User: The target is a cupin type-2 domain-containing protein: MRERMTSMKTSRILAAALLVVGSGLALQAAKAQQAGLHRTDLLQHDLGQPGRETVQVRVDFDPGAVSIKHSHPGEEVAYVLEGSLEYQLEGRAPVTLHAGDALFIPAGAAHLAKNVGNGKASELATYIVEKGSPLVVPVK
The starting minibinder is: NIERQVEAYAEAQGFTIDQAIDYMEEQYEDHQRDLRRLIRFVRDEIAEARAGGSDESREEARELRAILQMLQRAQAQTNYQLYQLRRLAASR

Predicted complex (target, then binder):
């Protein structure tokens, strides 16, 4: 009985094609889910220092959700409200925080956060940033 | 609707609309580049398989052609999304 098999090279080409096409589908699917992040603005207030403001946002992460790699025009203090979040700062080892833990993110540091727990996770993000600049800056 | 997609993406990530457009455009451009490279590679592989002469080579060429069609459909979709993003960017 002759086996009808895609050659090993053709199978690798098919796998690459599925990965590339799947990446395009994921770009379109992100429009519907928006990566499972849900942001709630809590506070914005001028600081005593001219040109600076503080902003607080609650960010809710569905299971498996990952933010885009980004930076801020100032410092961030992240406090985990619920669940477990892995923070990846560029050039540093990943760190996993649990409810009650806090992390300082230096001004301009590229980072992302990922829900590595089994349920929902949430952070309270406190920003101390330059007024008039975008709060979140995507990083390549 | 590309405009709704951009708005939803911006809200989820905390981007401004212009930042979301720039980010999405870059992602689609990267995807477009990957598709072009892979399409070229697959076309070369089809040519090599057709130069064979065996039944196996002809069957491989047919399988590769099906993959090429899938990639070309993805390319058309990506090109359309980029066109819509660029139109939205220009309207601002």
Where is the site?

Reply: It follows the target's largely hydrophobic helical stretch from Lys9 to Ala35, plus nearby strands and loops, including Val66 to Ile68 and Pro134 to Lys140. All structures and binding outcomes here are computed, not measured. The starting binder has no reliable pose and is our first template, the best design so far.

User: Do H31Y and E59Q make it stickier?

Reply: No, predicted binding is about equal, so the template stays. Binder Tyr31 lies against target Val20, Ser23 and Gly24 and hydrogen-bonds to the Val20 backbone, while binder Gln59 makes no lasting contact.

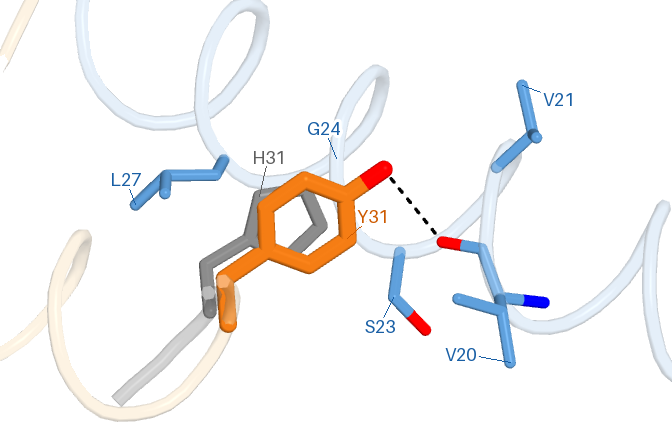
H31Y near target Val20, Ser23 and Gly24, with the old side chain gray, the new one orange and target residues blue. Each close-up shows one of several predicted models, with close polar atoms joined by dashes; the text goes by what most predictions agree on, which may be fewer bonds.

User: Is the L38F, L64V variant stronger or weaker than the template?

Reply: Weaker, by prediction, and it is dropped. One binder leucine grows and another shrinks, but neither design settles into a pose, so contacts cannot explain it.

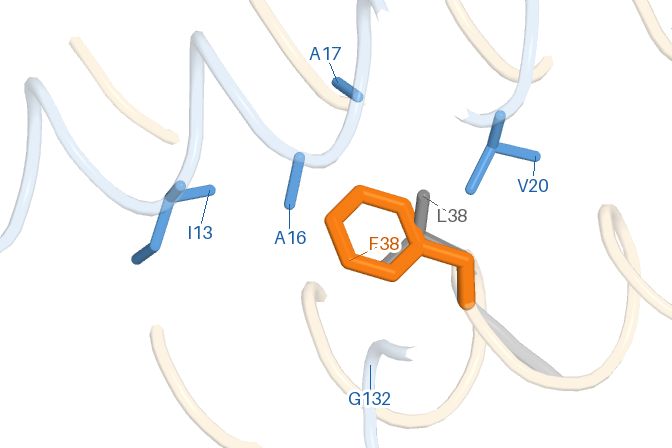
L38F near target Ala16, Ala17 and Val20, with the old binder overlaid on the new pose.

User: What is the verdict on Y9K with F15M?

Reply: Unfavourable; predicted binding goes down. The binder gives up aromatic rings in its first helix and the following loop, though without a reliable pose the cause is unclear.

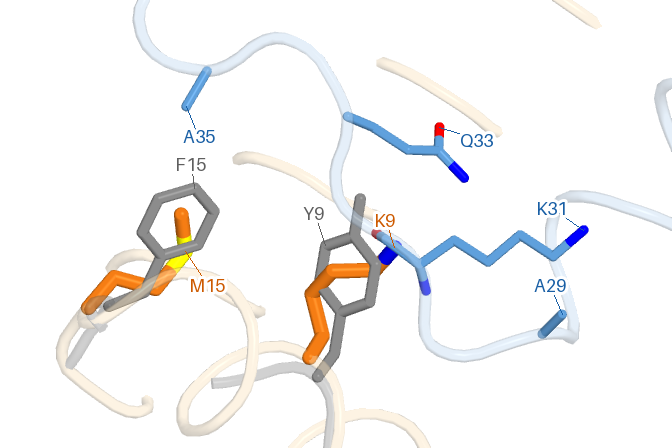
Y9K and F15M near target Lys31, Gln33 and Ala35, with the old binder overlaid on the new pose.

User: Is the E26W, L71H variant worse than the template?

Reply: Yes, it is predicted to be worse. The binder's second helix gains a bulky ring and its third a polar one, again with no dependable pose to interpret.

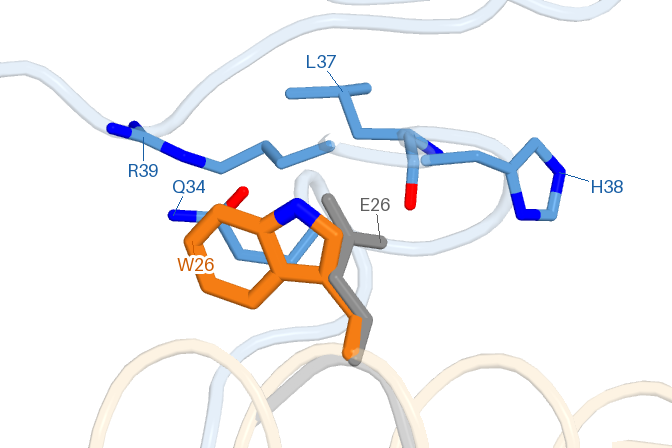
E26W near target Gln34, Leu37 and Arg39, with the old binder overlaid on the new pose.

User: Q27E with H31Y: good idea or bad?

Reply: Good; predicted affinity rises sharply, and this becomes the template. In the now defined pose, binder Glu27 rests on target Leu27 and forms a salt bridge with target Lys31. Binder Tyr31 makes the same contacts as in round one. Since those brought no gain alongside E59Q, the charge pair probably matters, perhaps by anchoring the second helix together with the tyrosine.

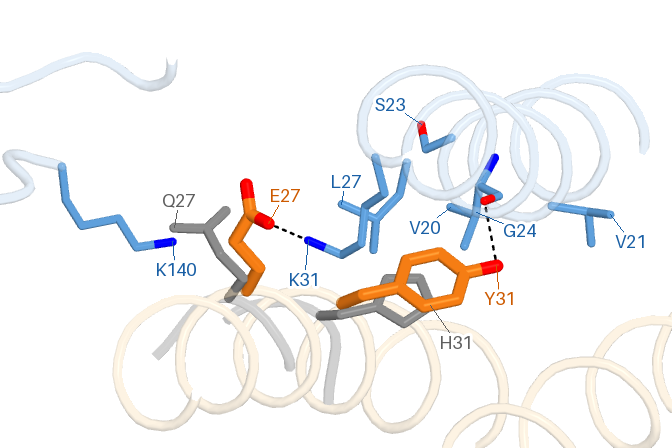
H31Y and Q27E near target Val20, Gly24, Leu27 and Lys31.

User: After E11R and E26D, does the binder attach better?

Reply: No, about as before in the model, so neither is kept. Binder position 11 only grazes target Arg39 with either charge. The shorter Asp26 mostly withdraws from target Lys140, and binder Met24 loses target Lys31. These contacts appear peripheral.

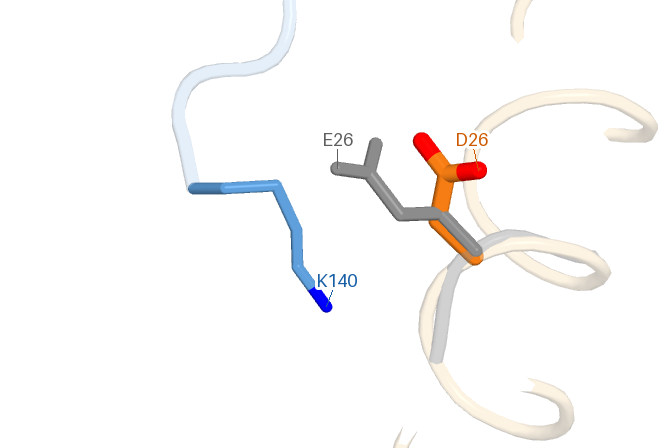
E26D beside target Lys140.

User: Do F15L and L38F make it stickier?

Reply: Yes, far stickier by prediction, and both enter the template. In the binder's loop, Leu15 touches target Ile68, Val136 and Pro138, as the phenylalanine did. On its second helix, Phe38 keeps the leucine's partners, target Ala16, Ala17 and Val20. A few contacts elsewhere even vanish, so better fit is only a guess, though small alanines could leave room for a ring. L38F was also in the weaker round-two variant, so context seems to matter.

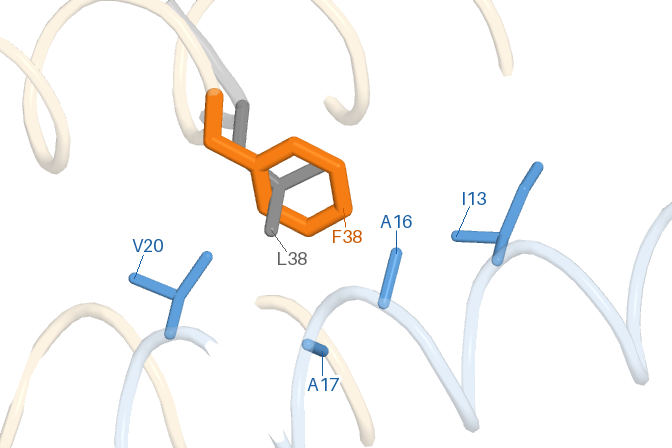
L38F against target Ile13, Ala16, Ala17 and Val20.

User: Stronger or weaker with Y9Q and A12G?

Reply: Much weaker, the prediction says, and the pose becomes uncertain. Binder Tyr9 lay against target Lys31 and Gln34, hydrogen-bonding to the latter, while binder Ala12 nestled against target Ala35 and Leu37. Losing the ring and the methyl group plausibly removes that packing, and glycine may also loosen the first helix.

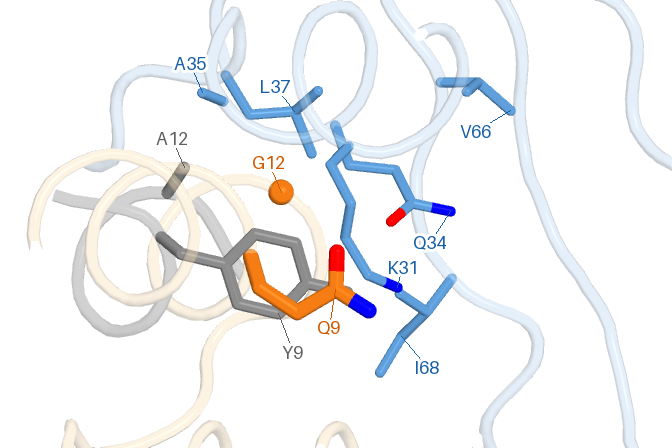
Y9Q and A12G near target Lys31, Gln34, Ala35 and Leu37, overlaid on the template's pose.

User: How would you judge E27L with E45L?

Reply: Very unfavourable; predicted binding falls steeply and no clear pose remains. Binder Glu27 paired with target Lys31, and binder Glu45 with target Lys9 while touching Ile13. Leucine can form neither salt bridge, which likely explains the fall without showing which matters more.

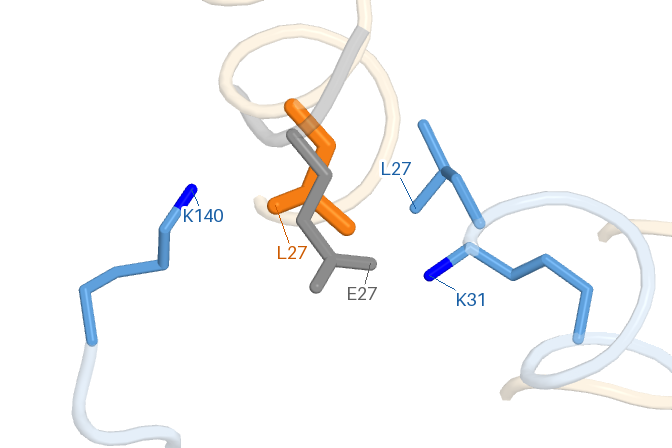
E27L near target Leu27 and Lys31, overlaid on the template's pose.

User: Is the Y31E, L35V variant worse?

Reply: Yes, far worse in the model. Binder Glu31 touches target Gly24 and bonds to its backbone, but loses the tyrosine's hold on target Val20 and Ser23. Binder Val35 meets Val20 more fully than leucine did, yet binder Gln13 loses backbone bonds to target Gln34 and Val66. A charge probably suits this nonpolar patch poorly.

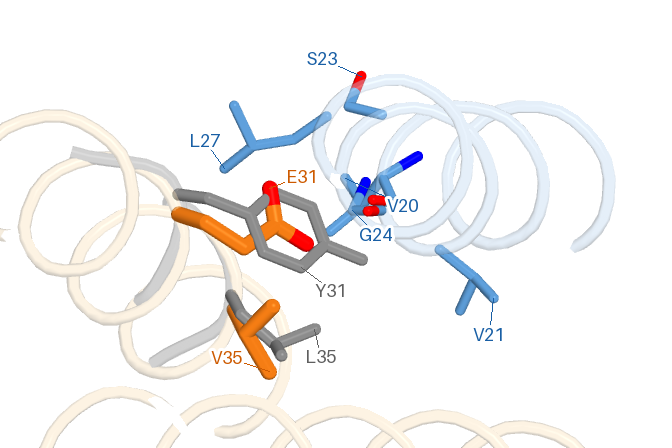
Y31E and L35V near target Val20, Ser23 and Gly24.

User: E27M plus I67Y: good or bad for binding?

Reply: Bad; predicted binding drops heavily, leaving no trustworthy pose. Methionine cannot keep the salt bridge to target Lys31. Tyrosine may also be too large where Ile67, on the binder's third helix, fitted against target Ile13 and Leu14.

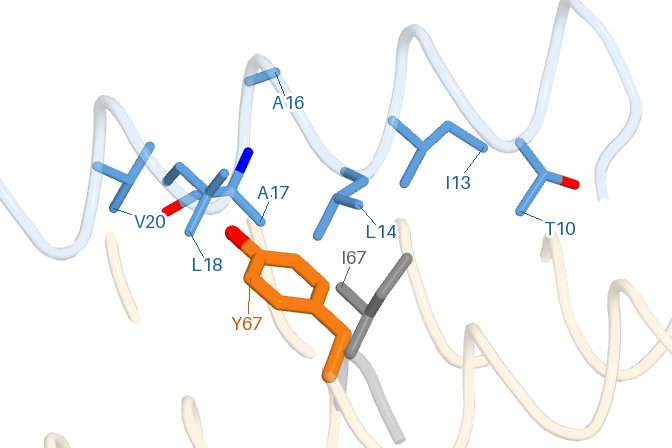
I67Y near target Ile13 and Leu14, overlaid on the template's pose.

User: Does it attach better after E59I and L64R?

Reply: No, it is expected to attach about as before, so the template stands. Binder Ile59 leans on target Arg4, which the glutamate only brushed. Binder Arg64 keeps the leucine's contact with target Ile13, presumably through its long carbon chain, and hydrogen-bonds to target Thr10. Binder Glu60 gains a bond to target Ser7, but binder Phe41 loses Ile13, so the changes may cancel.

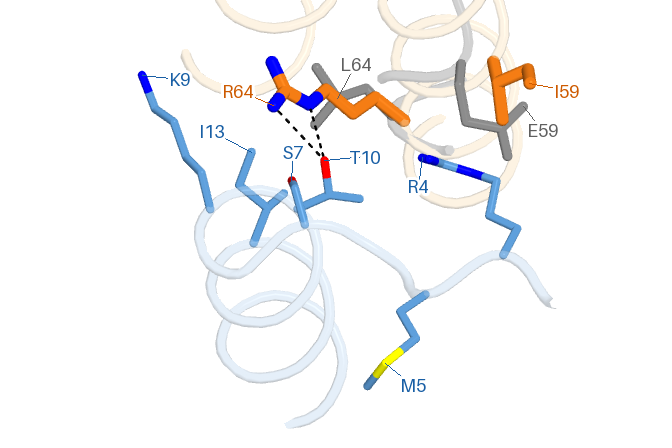
L64R and E59I near target Arg4, Thr10 and Ile13.

User: Is it stickier with E27W and E59F?

Reply: No, it is predicted to be much less sticky. Binder Trp27 covers target Gly24, Leu27 and Lys31 without a salt bridge, and binder Phe59 rests on target Arg4 and Met5. The pose shifts, separating binder Tyr9 from target Gln34 and binder Ala12 from target Ala35. Extra packing apparently cannot replace the charge pair.

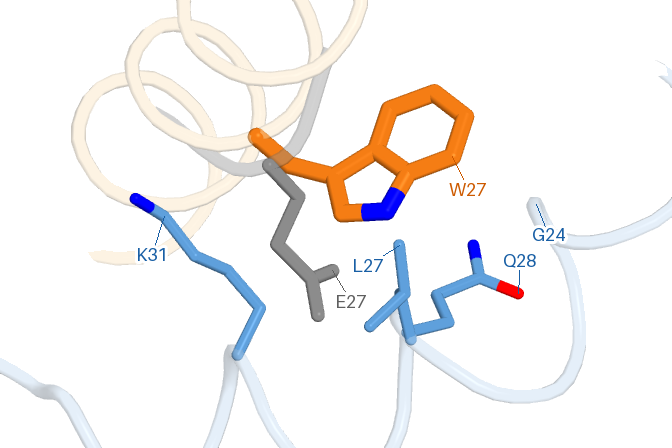
E27W near target Gly24, Leu27 and Lys31, with the old binder overlaid on the new pose.

User: Which describes the E7R, Y31H variant, stronger or weaker?

Reply: Far weaker, as computed. Binder position 7 has no steady target contact either way, which points toward position 31. The shorter histidine still touches target Val20 and Gly24, but loses Ser23 and the bond to the Val20 backbone. Binder Phe38 also leaves Val20, although binder Leu35 moves onto it.

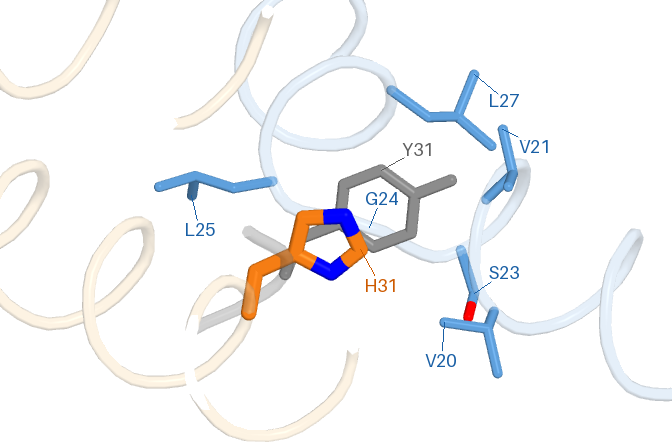
Y31H near target Val20, Ser23 and Gly24.

User: What verdict do E27K and E59Y get?

Reply: Strongly unfavourable for predicted binding. Binder Lys27 still touches target Leu27, but puts a positive charge where the salt bridge to target Lys31 was, probably repelling it. Binder Tyr59 lies on target Arg4, while binder Tyr9 loses target Lys31 and its bond to Gln34.

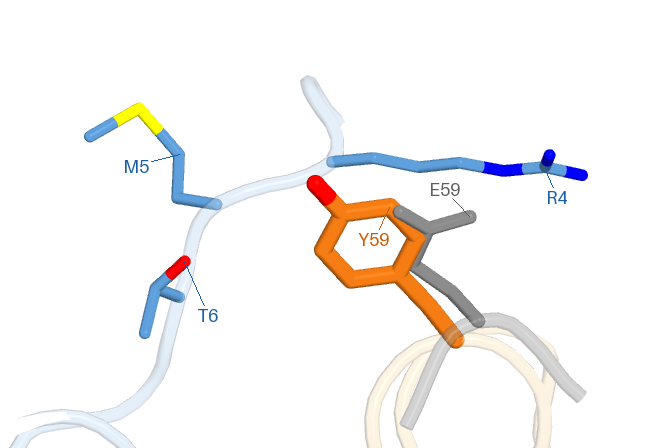
E59Y near target Arg4, Met5 and Thr6.

User: Is binding worse with A12L and L15F?

Reply: Yes, predicted binding is much worse, with no reliable pose. Leucine may crowd target Ala35 and Leu37, where binder Ala12 fitted. Phenylalanine returns to the spot against target Ile68, Val136 and Pro138. It allowed a pose in round five, so crowding at position 12 is a reasonable but unproven suspect.

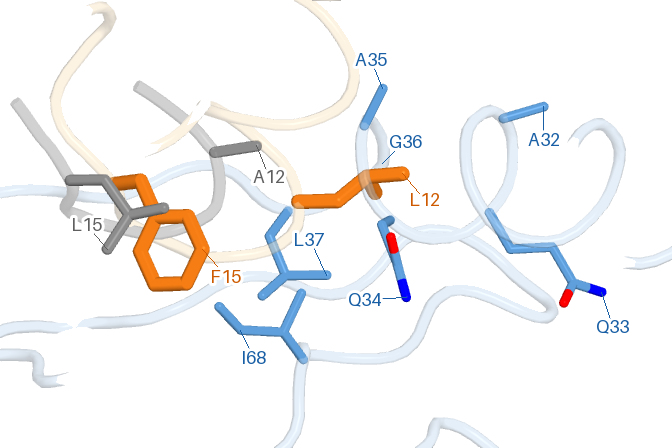
A12L and L15F near target Ala35, Leu37 and Ile68, overlaid on the template's pose.

User: Which design is best overall?

Reply: The round-seven template, carrying F15L, Q27E, H31Y and L38F. It has a confidently modelled interface and far better predicted binding than the start.
Its sequence is: NIERQVEAYAEAQGLTIDQAIDYMEEEYEDYQRDLRRFIRFVRDEIAEARAGGSDESREEARELRAILQMLQRAQAQTNYQLYQLRRLAASR

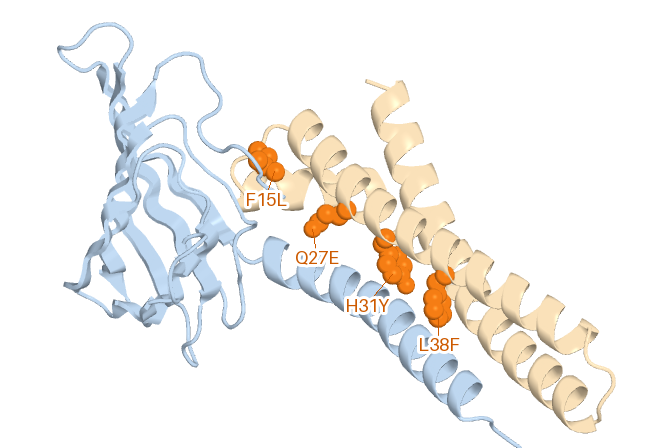
The final complex, with the target pale blue, the binder pale orange and side chains that differ from the start as orange spheres.

User: What does this target want from a binder?

Reply: The predictions favor hydrophobic packing along the target helix, flanked by acidic partners for its lysines. Binder Glu27 pairs with target Lys31 and Glu45 with target Lys9. Between them, binder Tyr31 supplies a ring and a bond to the target's Val20 backbone, and Phe38 covers target Ala16 and Ala17. Binder Phe41, Leu64, Ile67, Met70 and Leu71 line the target from Ile13 to Val21.

At the other end, the predictions favor binder Tyr9 against target Gln34, a small Ala12 against Ala35, and Leu15 against Ile68, Val136 and Pro138. Binder Gln13 adds hydrogen bonds to the target's backbone.

They argue against losing the acid at binder position 27 or the tyrosines at 9 and 31, resizing Ala12, or enlarging Ile67. Positions 11, 26, 59 and 64 tolerate some changes without predicted gain. Because replacements always come in pairs here, each single-position preference remains an inference.